# Mutating an antibody Fv against a putative pterin-4-alpha-carbinolamine dehydratase

The target was a putative pterin-4-alpha-carbinolamine dehydratase from Actinomycetes.

Target sequence: MAESRTPLDDGTIQTRLDELPDWHGDRSGITRVVELPSFPEAIAVVDAVAQVAEEMDHHPDIDIRWRTLTFHNVTYTENAVTALDLELARRIDDVVARHSG

Starting Fv, numbered sequentially along each chain: VH: DVQLQESGPSLVKPSQTLSLTCSVTGDSVAKDKWSWIRKFPGNRLEYMGFVMEGGYTEYNPSLKSRISITRDTSKNQYYLDLNSVTTEDTATYYCANLQDGYWGQGTLVTVSA VL: DIVLTQSPATLSVTPGNSVSLSCRASQSIKFWLHWYQQKSHESPRLLIKYTWKRMSGIPSRFSGSGSGTDFTLSINSVETEDFGMYFCQQSDGLPYTFGGGTKLEIK

Folding the sequences together gives this model.
């Protein structure tokens, strides 16, 4: 458990989001919407993200609309974005990159 | 590299059926969602409906009694049939894949005696 | 049907100035709002998906914001090639609907 669960301020979050160009949000949560080539490929991404979330003991909200996925990260116990949400976003990006080519 | 191209008559008489074809290259009509949209004089856009994987269709309720969207996966084409047209159906008709943002060039169809 | 109301109907601007185009939905569509540009005799061109996601090849002077019912397309330092019609479109509910458009014209 190396990642801080300390709420981040908006300035820090925006600086970190500059390095995560597919993510949008603020202290209340960060979101990425991604389209996969097909529904089975979208489900494969969800399964891979589930493994990452279990490893981190930190989970996103996931919305599945056919082949479009929405990931929403926030630390609910803090009611704010933390470093864990940003690391989860980075890990989700890696999963998406491997599956979409 | 995905291209959509509308074809069909430019003039249709009132009470007849307007029939258009969308030819698709660079992607398969058998997968994904394929739409028809029309643009009336005065720049109003109306979503007409789609056909998607499995042949499933959804139509704008305002057109539901008159519209049919079908496909032929062997020709990689999909079609619009709009029955019982009136002069109010005069518009530029587009085929499109809205998910990926691909549109045909549009074809003007005039409904006139 | 979900009604999208765009304002203003016409926006006159001198190149180099910045503008904001408004799209308001009759009910929450969350972030399922998309922006198109259409120039004379051309097909609509998708600029922004999902409120804020700029499509590949779209200049960084275009940006989108909003959520729920109120959405904005911003164009910083308008260029002469930006003049034309702009439409918003929602995909939260069927049937999908378009706004009435905003004409961006040279002042």
């Amino acid at each position: 458990m190396a990642e801080s669960r300390t709420p981040l301020d908006d300035g820090t979050i925006q600086t970190r989001l500059d390095e995560l160009p597919d993510w949008h949000g603020d202290r209340s949560g960060i979101t990425r919407v991604v389209e996969l080539p097909s529904f089975p490929e979208a489900i494969a991404v969800v399964d891979a993200v589930a493994q990452v979330a279990e490893e981190m003991d930190h989970h996103p909200d996931i919305d599945i609309r056919w082949r479009t996925l929405t990931f929403h990260n926030v630390t609910y116990t803090e009611n704010a974005v933390t470093a864990l949400d940003l690391e989860l976003a980075r890990r989700i990006d890696d999963v998406v990159a491997r599956h979409s080519g | 590299d995905v291209q959509l191209q509308e074809s069909g008559p430019s003039l249709v008489k009132p009470s007849q059926t307007l029939s258009l074809t969308c030819s698709v290259t660079g992607d398969s009509v058998a997968k994904d969602k394929w739409s028809w949209i029309r643009k009336f004089p005065g720049n109003r856009l109306e979503y007409m409906g789609f056909v998607m994987e499995g042949g499933y269709t959804e139509y704008n309720p305002s057109l539901k009694s008159r519209i049919s969207i079908t496909r032929d996966t062997s020709k990689n084409q999909y079609y619009l049939d709009l029955n019982s047209v009136t002069t109010e159906d005069t518009a530029t008709y587009y085929c499109a894949n809205l998910q990926d943002g691909y549109w045909g060039q549009g074809t003007l169809v005039t409904v006139s005696a | 049907d979900i009604v999208l109301t765009q304002s203003p109907a016409t926006l006159s601007v001198t190149p180099g100035n910045s503008v904001s185009l408004s799209c308001r939905a009759s009910q929450s569509i969350k972030f399922w709002l998309h922006w198109y540009q259409q120039k004379s005799h051309e097909s609509p061109r998708l600029l922004i998906k999902y409120t804020w996601k700029r499509m590949s090849g779209i200049p960084s002077r275009f940006s989108g914001s909003g959520s729920g019912t109120d959405f904005t397309l911003s164009i910083n330092s308008v260029e002469t090639e930006d003049f034309g019609m702009y439409f918003c479109q929602q995909s939260d509910g069927l049937p999908y609907t378009f706004g009435g458009g905003t004409k961006l014209e040279i002042k």

Every structure and outcome below was computed, and none was confirmed by experiment.

## 1. Heavy-chain G101D

The first candidate, heavy-chain G101D, was predicted to help binding. Neither glycine nor aspartate at this CDR-H3 position made a lasting contact with the target, so the contacts did not explain the gain. The candidate became the incumbent, the design to beat.

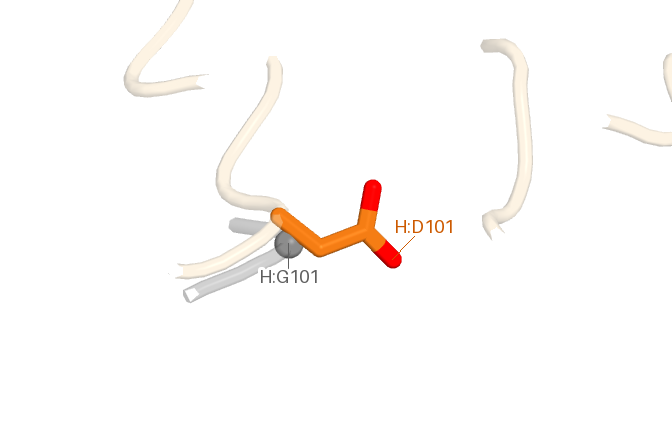
Heavy-chain G101D, with the old side chain gray, the new one orange and no target residue (blue in other close-ups) near enough to draw. Dashes in these pictures mark polar contacts in a single prediction; the text follows the consensus of the predictions, so the two can differ.

## 2. Heavy-chain D100Y + light-chain F31W

For this binder, heavy-chain D100Y + light-chain F31W greatly hindered predicted binding and left no reliable model of the complex. In CDR-H3, D100 had formed a salt bridge with target R67, despite lying near the like-charged target E35. In CDR-L1, F31 had rested against target V33 and T70. The lost charge, the larger rings or both could have been responsible. Neither mutation was kept.

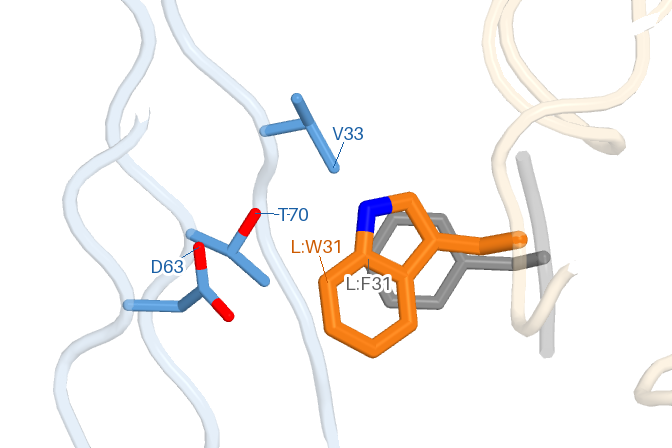
Light-chain F31W with target V33, D63 and T70.

## 3. Heavy-chain D32N

Heavy-chain D32N left the Fv about as sticky as the incumbent in the prediction. This CDR-H1 aspartate had leaned on target W66 and paired with the charge of target R67. Asparagine, similar in size but neutral, made a hydrogen bond to R67 instead, suggesting that the charge was dispensable. The incumbent stayed.

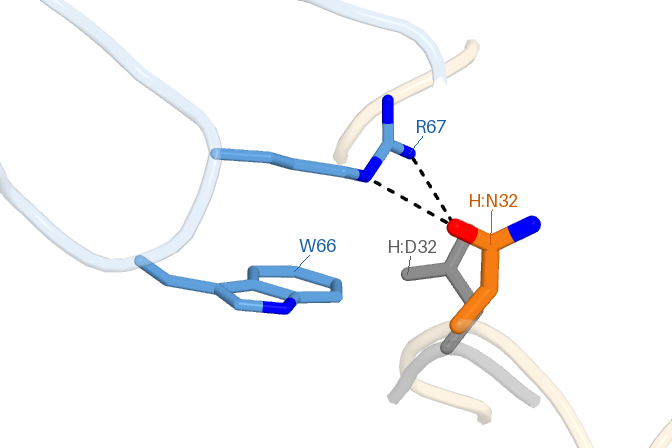
Heavy-chain D32N with target W66 and R67.

## 4. Light-chain F31G

Compared with the incumbent, light-chain F31G was computed to be strongly negative for binding. Glycine removed the ring that had covered target V33 and T70, and the Fv had no dependable placement. That patch of strand probably needed a side chain to cover it. The mutation was dropped.

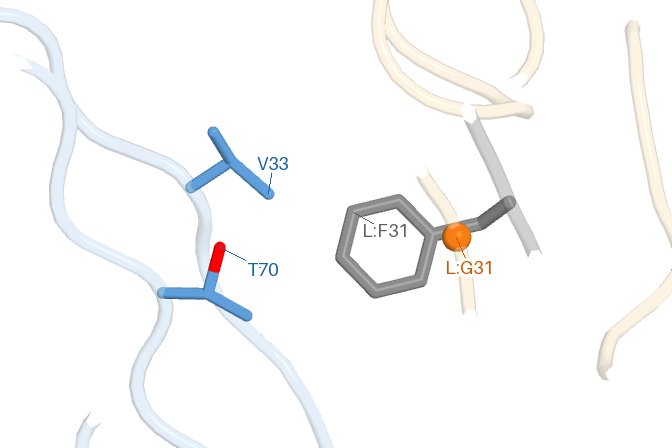
Light-chain F31G with target V33 and T70.

## 5. Light-chain W52H

With light-chain W52H, the modelled interaction was severely undermined. The CDR-L2 tryptophan had lain against target H24, whereas the histidine variant could not be docked with confidence. The smaller, more polar ring may have offered too little surface. W52 was retained.

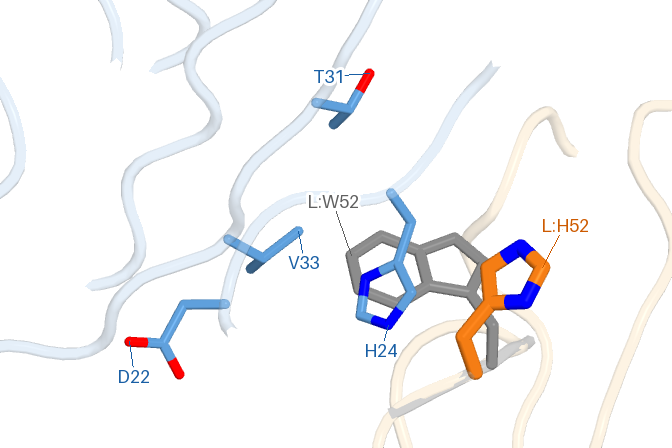
Light-chain W52H with target D22, H24, T31 and V33.

## 6. Light-chain Y50M

When light-chain Y50M was made, predicted affinity fell sharply. In CDR-L2, Y50 had touched target V33 and hydrogen-bonded to target E35. Methionine had neither the rigid ring nor the hydroxyl, which plausibly explained why the binding geometry became uncertain. The candidate was discarded.

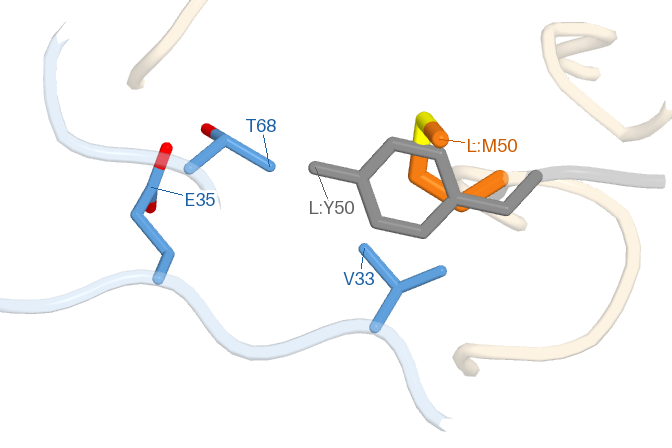
Light-chain Y50M with target V33, E35 and T68.

## 7. Heavy-chain M52I + light-chain Y50F

Next came heavy-chain M52I + light-chain Y50F, which was predicted to hurt binding. In CDR-H2, M52 had reached target W66, but the shorter, branched isoleucine held no stable contact. Light-chain F50 lay against target V33, E35 and T68 but lacked tyrosine's hydrogen bond to E35. Heavy-chain D100 was no longer close to target E35, yet any relief of repulsion evidently fell short. Either mutation could have caused the decline, and both were rejected.

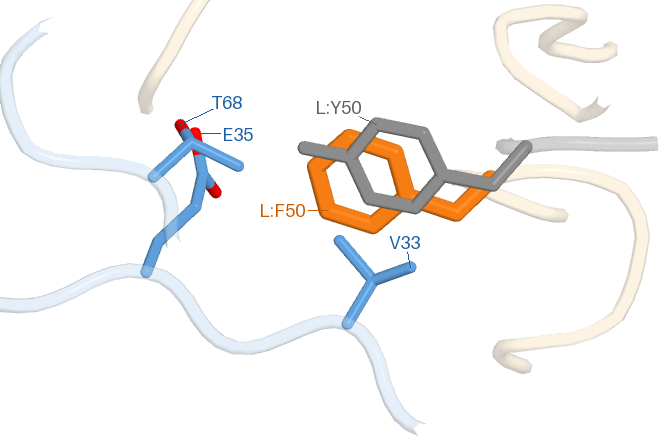
Light-chain Y50F with target V33, E35 and T68.

## 8. Heavy-chain M52L + light-chain W52Y

In this Fv, heavy-chain M52L + light-chain W52Y badly hindered computed binding, and no trustworthy arrangement emerged. Leucine replaced the flexible methionine beside target W66, while tyrosine replaced the broader ring beside target H24. The result echoed light-chain W52H, although the two mutations here could not be separated. The incumbent stood.

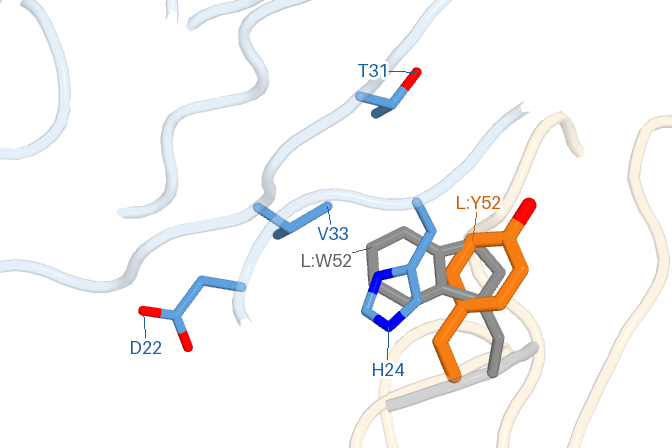
Light-chain W52Y with target D22, H24, T31 and V33.

## 9. Heavy-chain D32G

Heavy-chain D32G rendered the modelled Fv far less sticky. The side chain that had met target W66 and R67 was gone, and the complex was poorly defined. Since asparagine had been tolerated, lost bulk or added loop flexibility was a likelier cause than lost charge. The mutation was not kept.

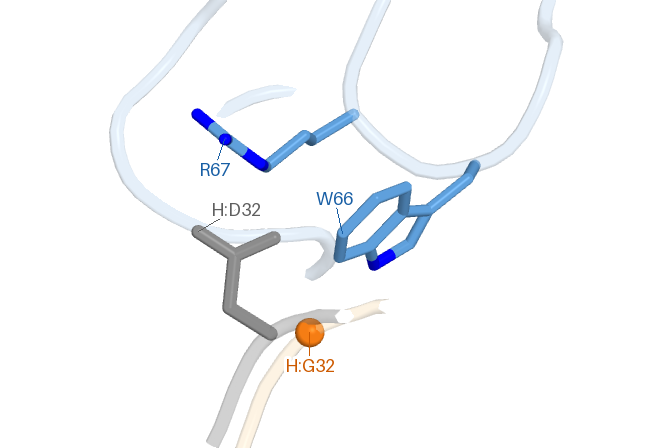
Heavy-chain D32G with target W66 and R67.

## 10. Light-chain W32E

Against the incumbent, light-chain W32E came out negative for predicted binding. The CDR-L1 tryptophan had spread over target R65 and T68, whereas glutamate formed a salt bridge with R65. Nearby, light-chain F31 shifted from target V33 and T70 to target T31. Light-chain K49 gained packing against target E35, light-chain Y50 gained a hydrogen bond to target T68, and heavy-chain D100 lost its proximity to E35. These changes apparently could not replace a broad aromatic surface, and W32 stayed.

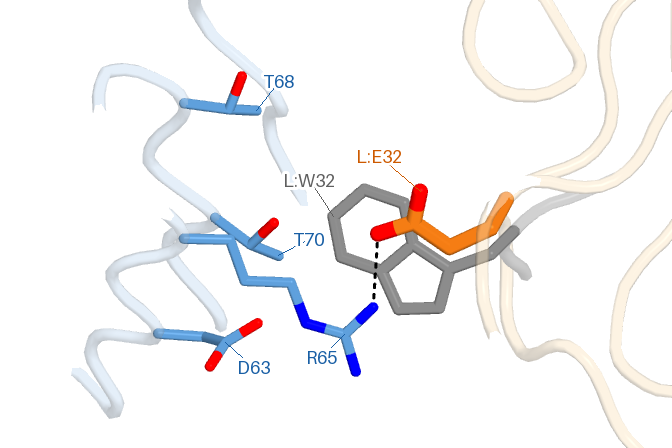
Light-chain W32E with target D63, R65, T68 and T70.

## 11. Light-chain Y50W + W52G

Light-chain Y50W + W52G deeply undermined the predicted interaction, leaving the Fv without a credible position. One mutation put a bulkier ring where tyrosine had met target V33 and E35, and the other removed the ring beside target H24. Extra size at position 50 evidently did not offset the losses, and the pair was discarded.

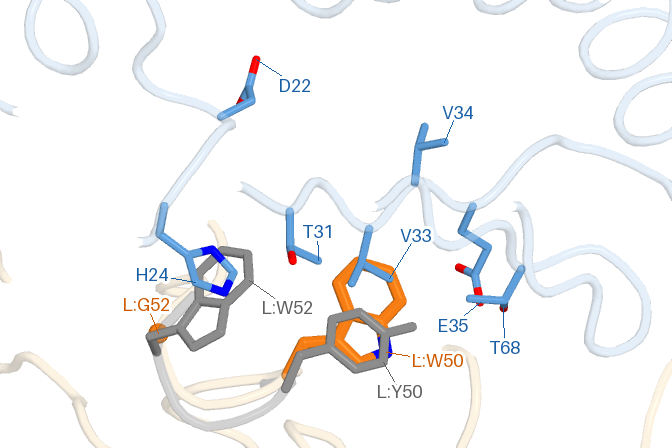
Light-chain Y50W + W52G with target D22, H24, T31, V33, V34, E35 and T68.

## 12. Heavy-chain D32N + light-chain K53I

With heavy-chain D32N + light-chain K53I, predicted affinity climbed. N32 kept the contact with target W66 but gave up the salt bridge to target R67. In CDR-L2, isoleucine only grazed target V33, as lysine had. Elsewhere, light-chain Y50 gained packing and a hydrogen bond with target T68, and light-chain D92 added a backbone hydrogen bond with target R65.

Because D32N alone had been neutral, K53I probably contributed, alone or in combination, perhaps because a nonpolar side chain suited the valine's surroundings. Both mutations joined G101D in the new incumbent.

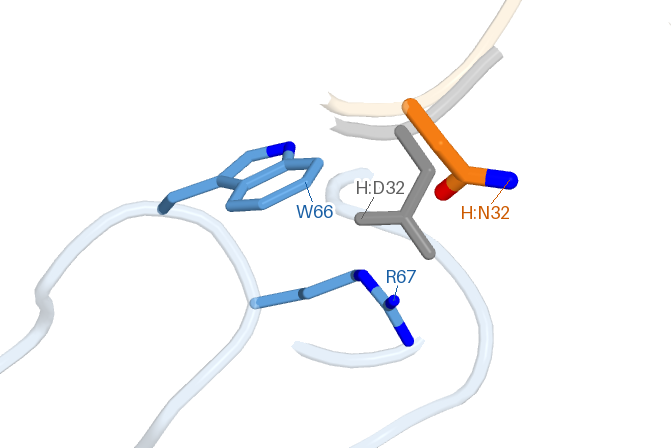
Heavy-chain D32N with target W66 and R67.

## 13. Light-chain F31H

Light-chain F31H was predicted to help binding greatly. In the incumbent, F31 now rested on target T31. Histidine sat instead against target V33 and T70 and hydrogen-bonded to T70. A compact ring with polar nitrogens seemed to suit this mixed patch, covering the valine while pairing with the threonine hydroxyl. This candidate became the incumbent.

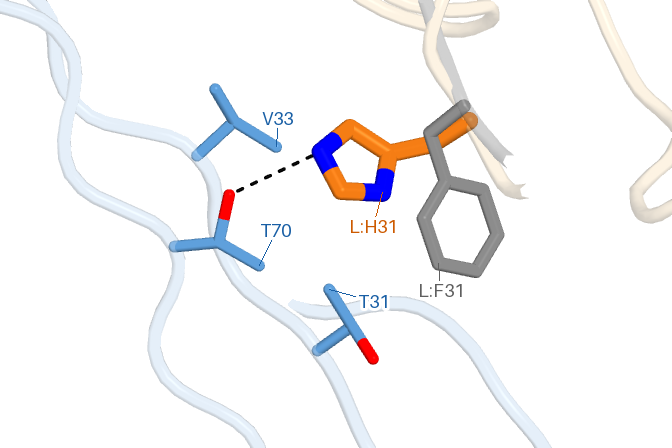
Light-chain F31H with target T31, V33 and T70.

## 14. Heavy-chain Q99K

For this Fv, heavy-chain Q99K was a major hindrance to predicted binding. In CDR-H3, Q99 had hydrogen-bonded to target E35 and T68 and nestled against E35 and target W66. Lysine kept that packing and the T68 bond, formed a salt bridge with E35 and reached target R67. Light-chain Y50 also gained contact with E35.

These contacts did not readily explain the loss. Possibly the positive charge was costly to bury so near R67. Q99 was retained.

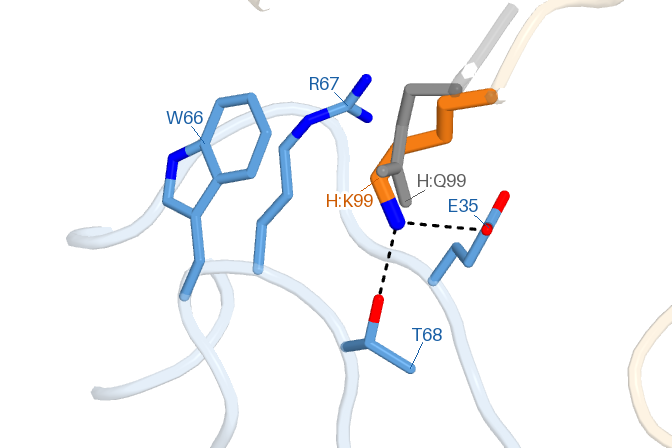
Heavy-chain Q99K with target E35, W66, R67 and T68.

## 15. Light-chain Y50F + I53P

Light-chain Y50F + I53P made the Fv less sticky in the prediction. F50 touched target V33, E35 and T68 but could not supply tyrosine's hydrogen bonds to the latter two. Proline lost the contact I53 had by now established with V33, and heavy-chain Q99 no longer pressed against E35. Both candidates containing Y50F had declined, hinting that the hydroxyl mattered, though neither isolated it. The pair was rejected.

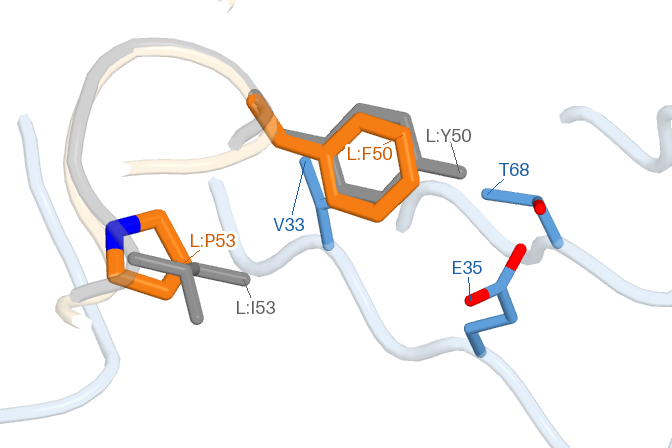
Light-chain Y50F + I53P with target V33, E35 and T68.

## The resulting design

Candidate 13 was the best overall, carrying heavy-chain D32N + G101D and light-chain F31H + K53I. Its interface was modelled confidently, and its predicted binding was far better than that of the starting Fv.

Final sequence: VH: DVQLQESGPSLVKPSQTLSLTCSVTGDSVAKNKWSWIRKFPGNRLEYMGFVMEGGYTEYNPSLKSRISITRDTSKNQYYLDLNSVTTEDTATYYCANLQDDYWGQGTLVTVSA VL: DIVLTQSPATLSVTPGNSVSLSCRASQSIKHWLHWYQQKSHESPRLLIKYTWIRMSGIPSRFSGSGSGTDFTLSINSVETEDFGMYFCQQSDGLPYTFGGGTKLEIK

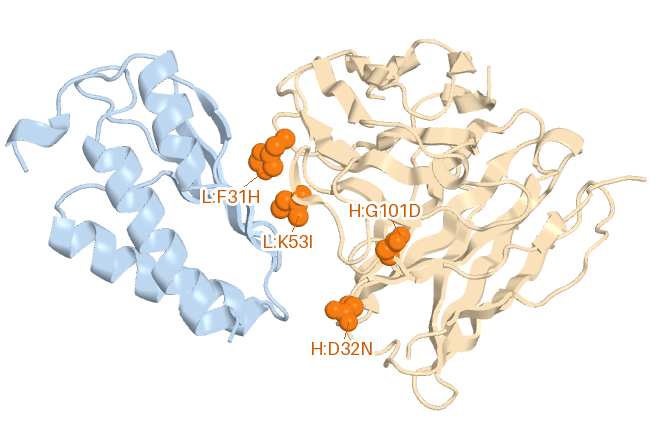
The whole final complex, with the target pale blue, the binder pale orange and side chains that differ from the start as orange spheres.

## What the predictions favored

On the target's strands, the predictions favored aromatic rings, with polar groups where a partner was available. Light-chain H31 suited target V33 and T70, and light-chain Y50 covered target V33 while bonding to target E35 and T68. Tryptophans were preferred at light-chain 32, over target R65 and T68, and at light-chain 52, against target H24 and T31. Nonpolar light-chain I53 lay beside target V33, and neutral heavy-chain Q99 bridged target E35 and T68.

In the target's loop, W66 was met by heavy-chain N32, K33, M52 and Q99, and position 32 appeared to need a side chain but no charge. Salt bridges persisted from heavy-chain D100 to target R67, light-chain K49 to target E35, and light-chain D92 to target R65. Heavy-chain D101 was favored without any steady contact.

The predictions argued against glycine at contact positions, shrinking the tryptophans, replacing light-chain Y50, and trading a well-fitted neutral side chain for a new salt bridge.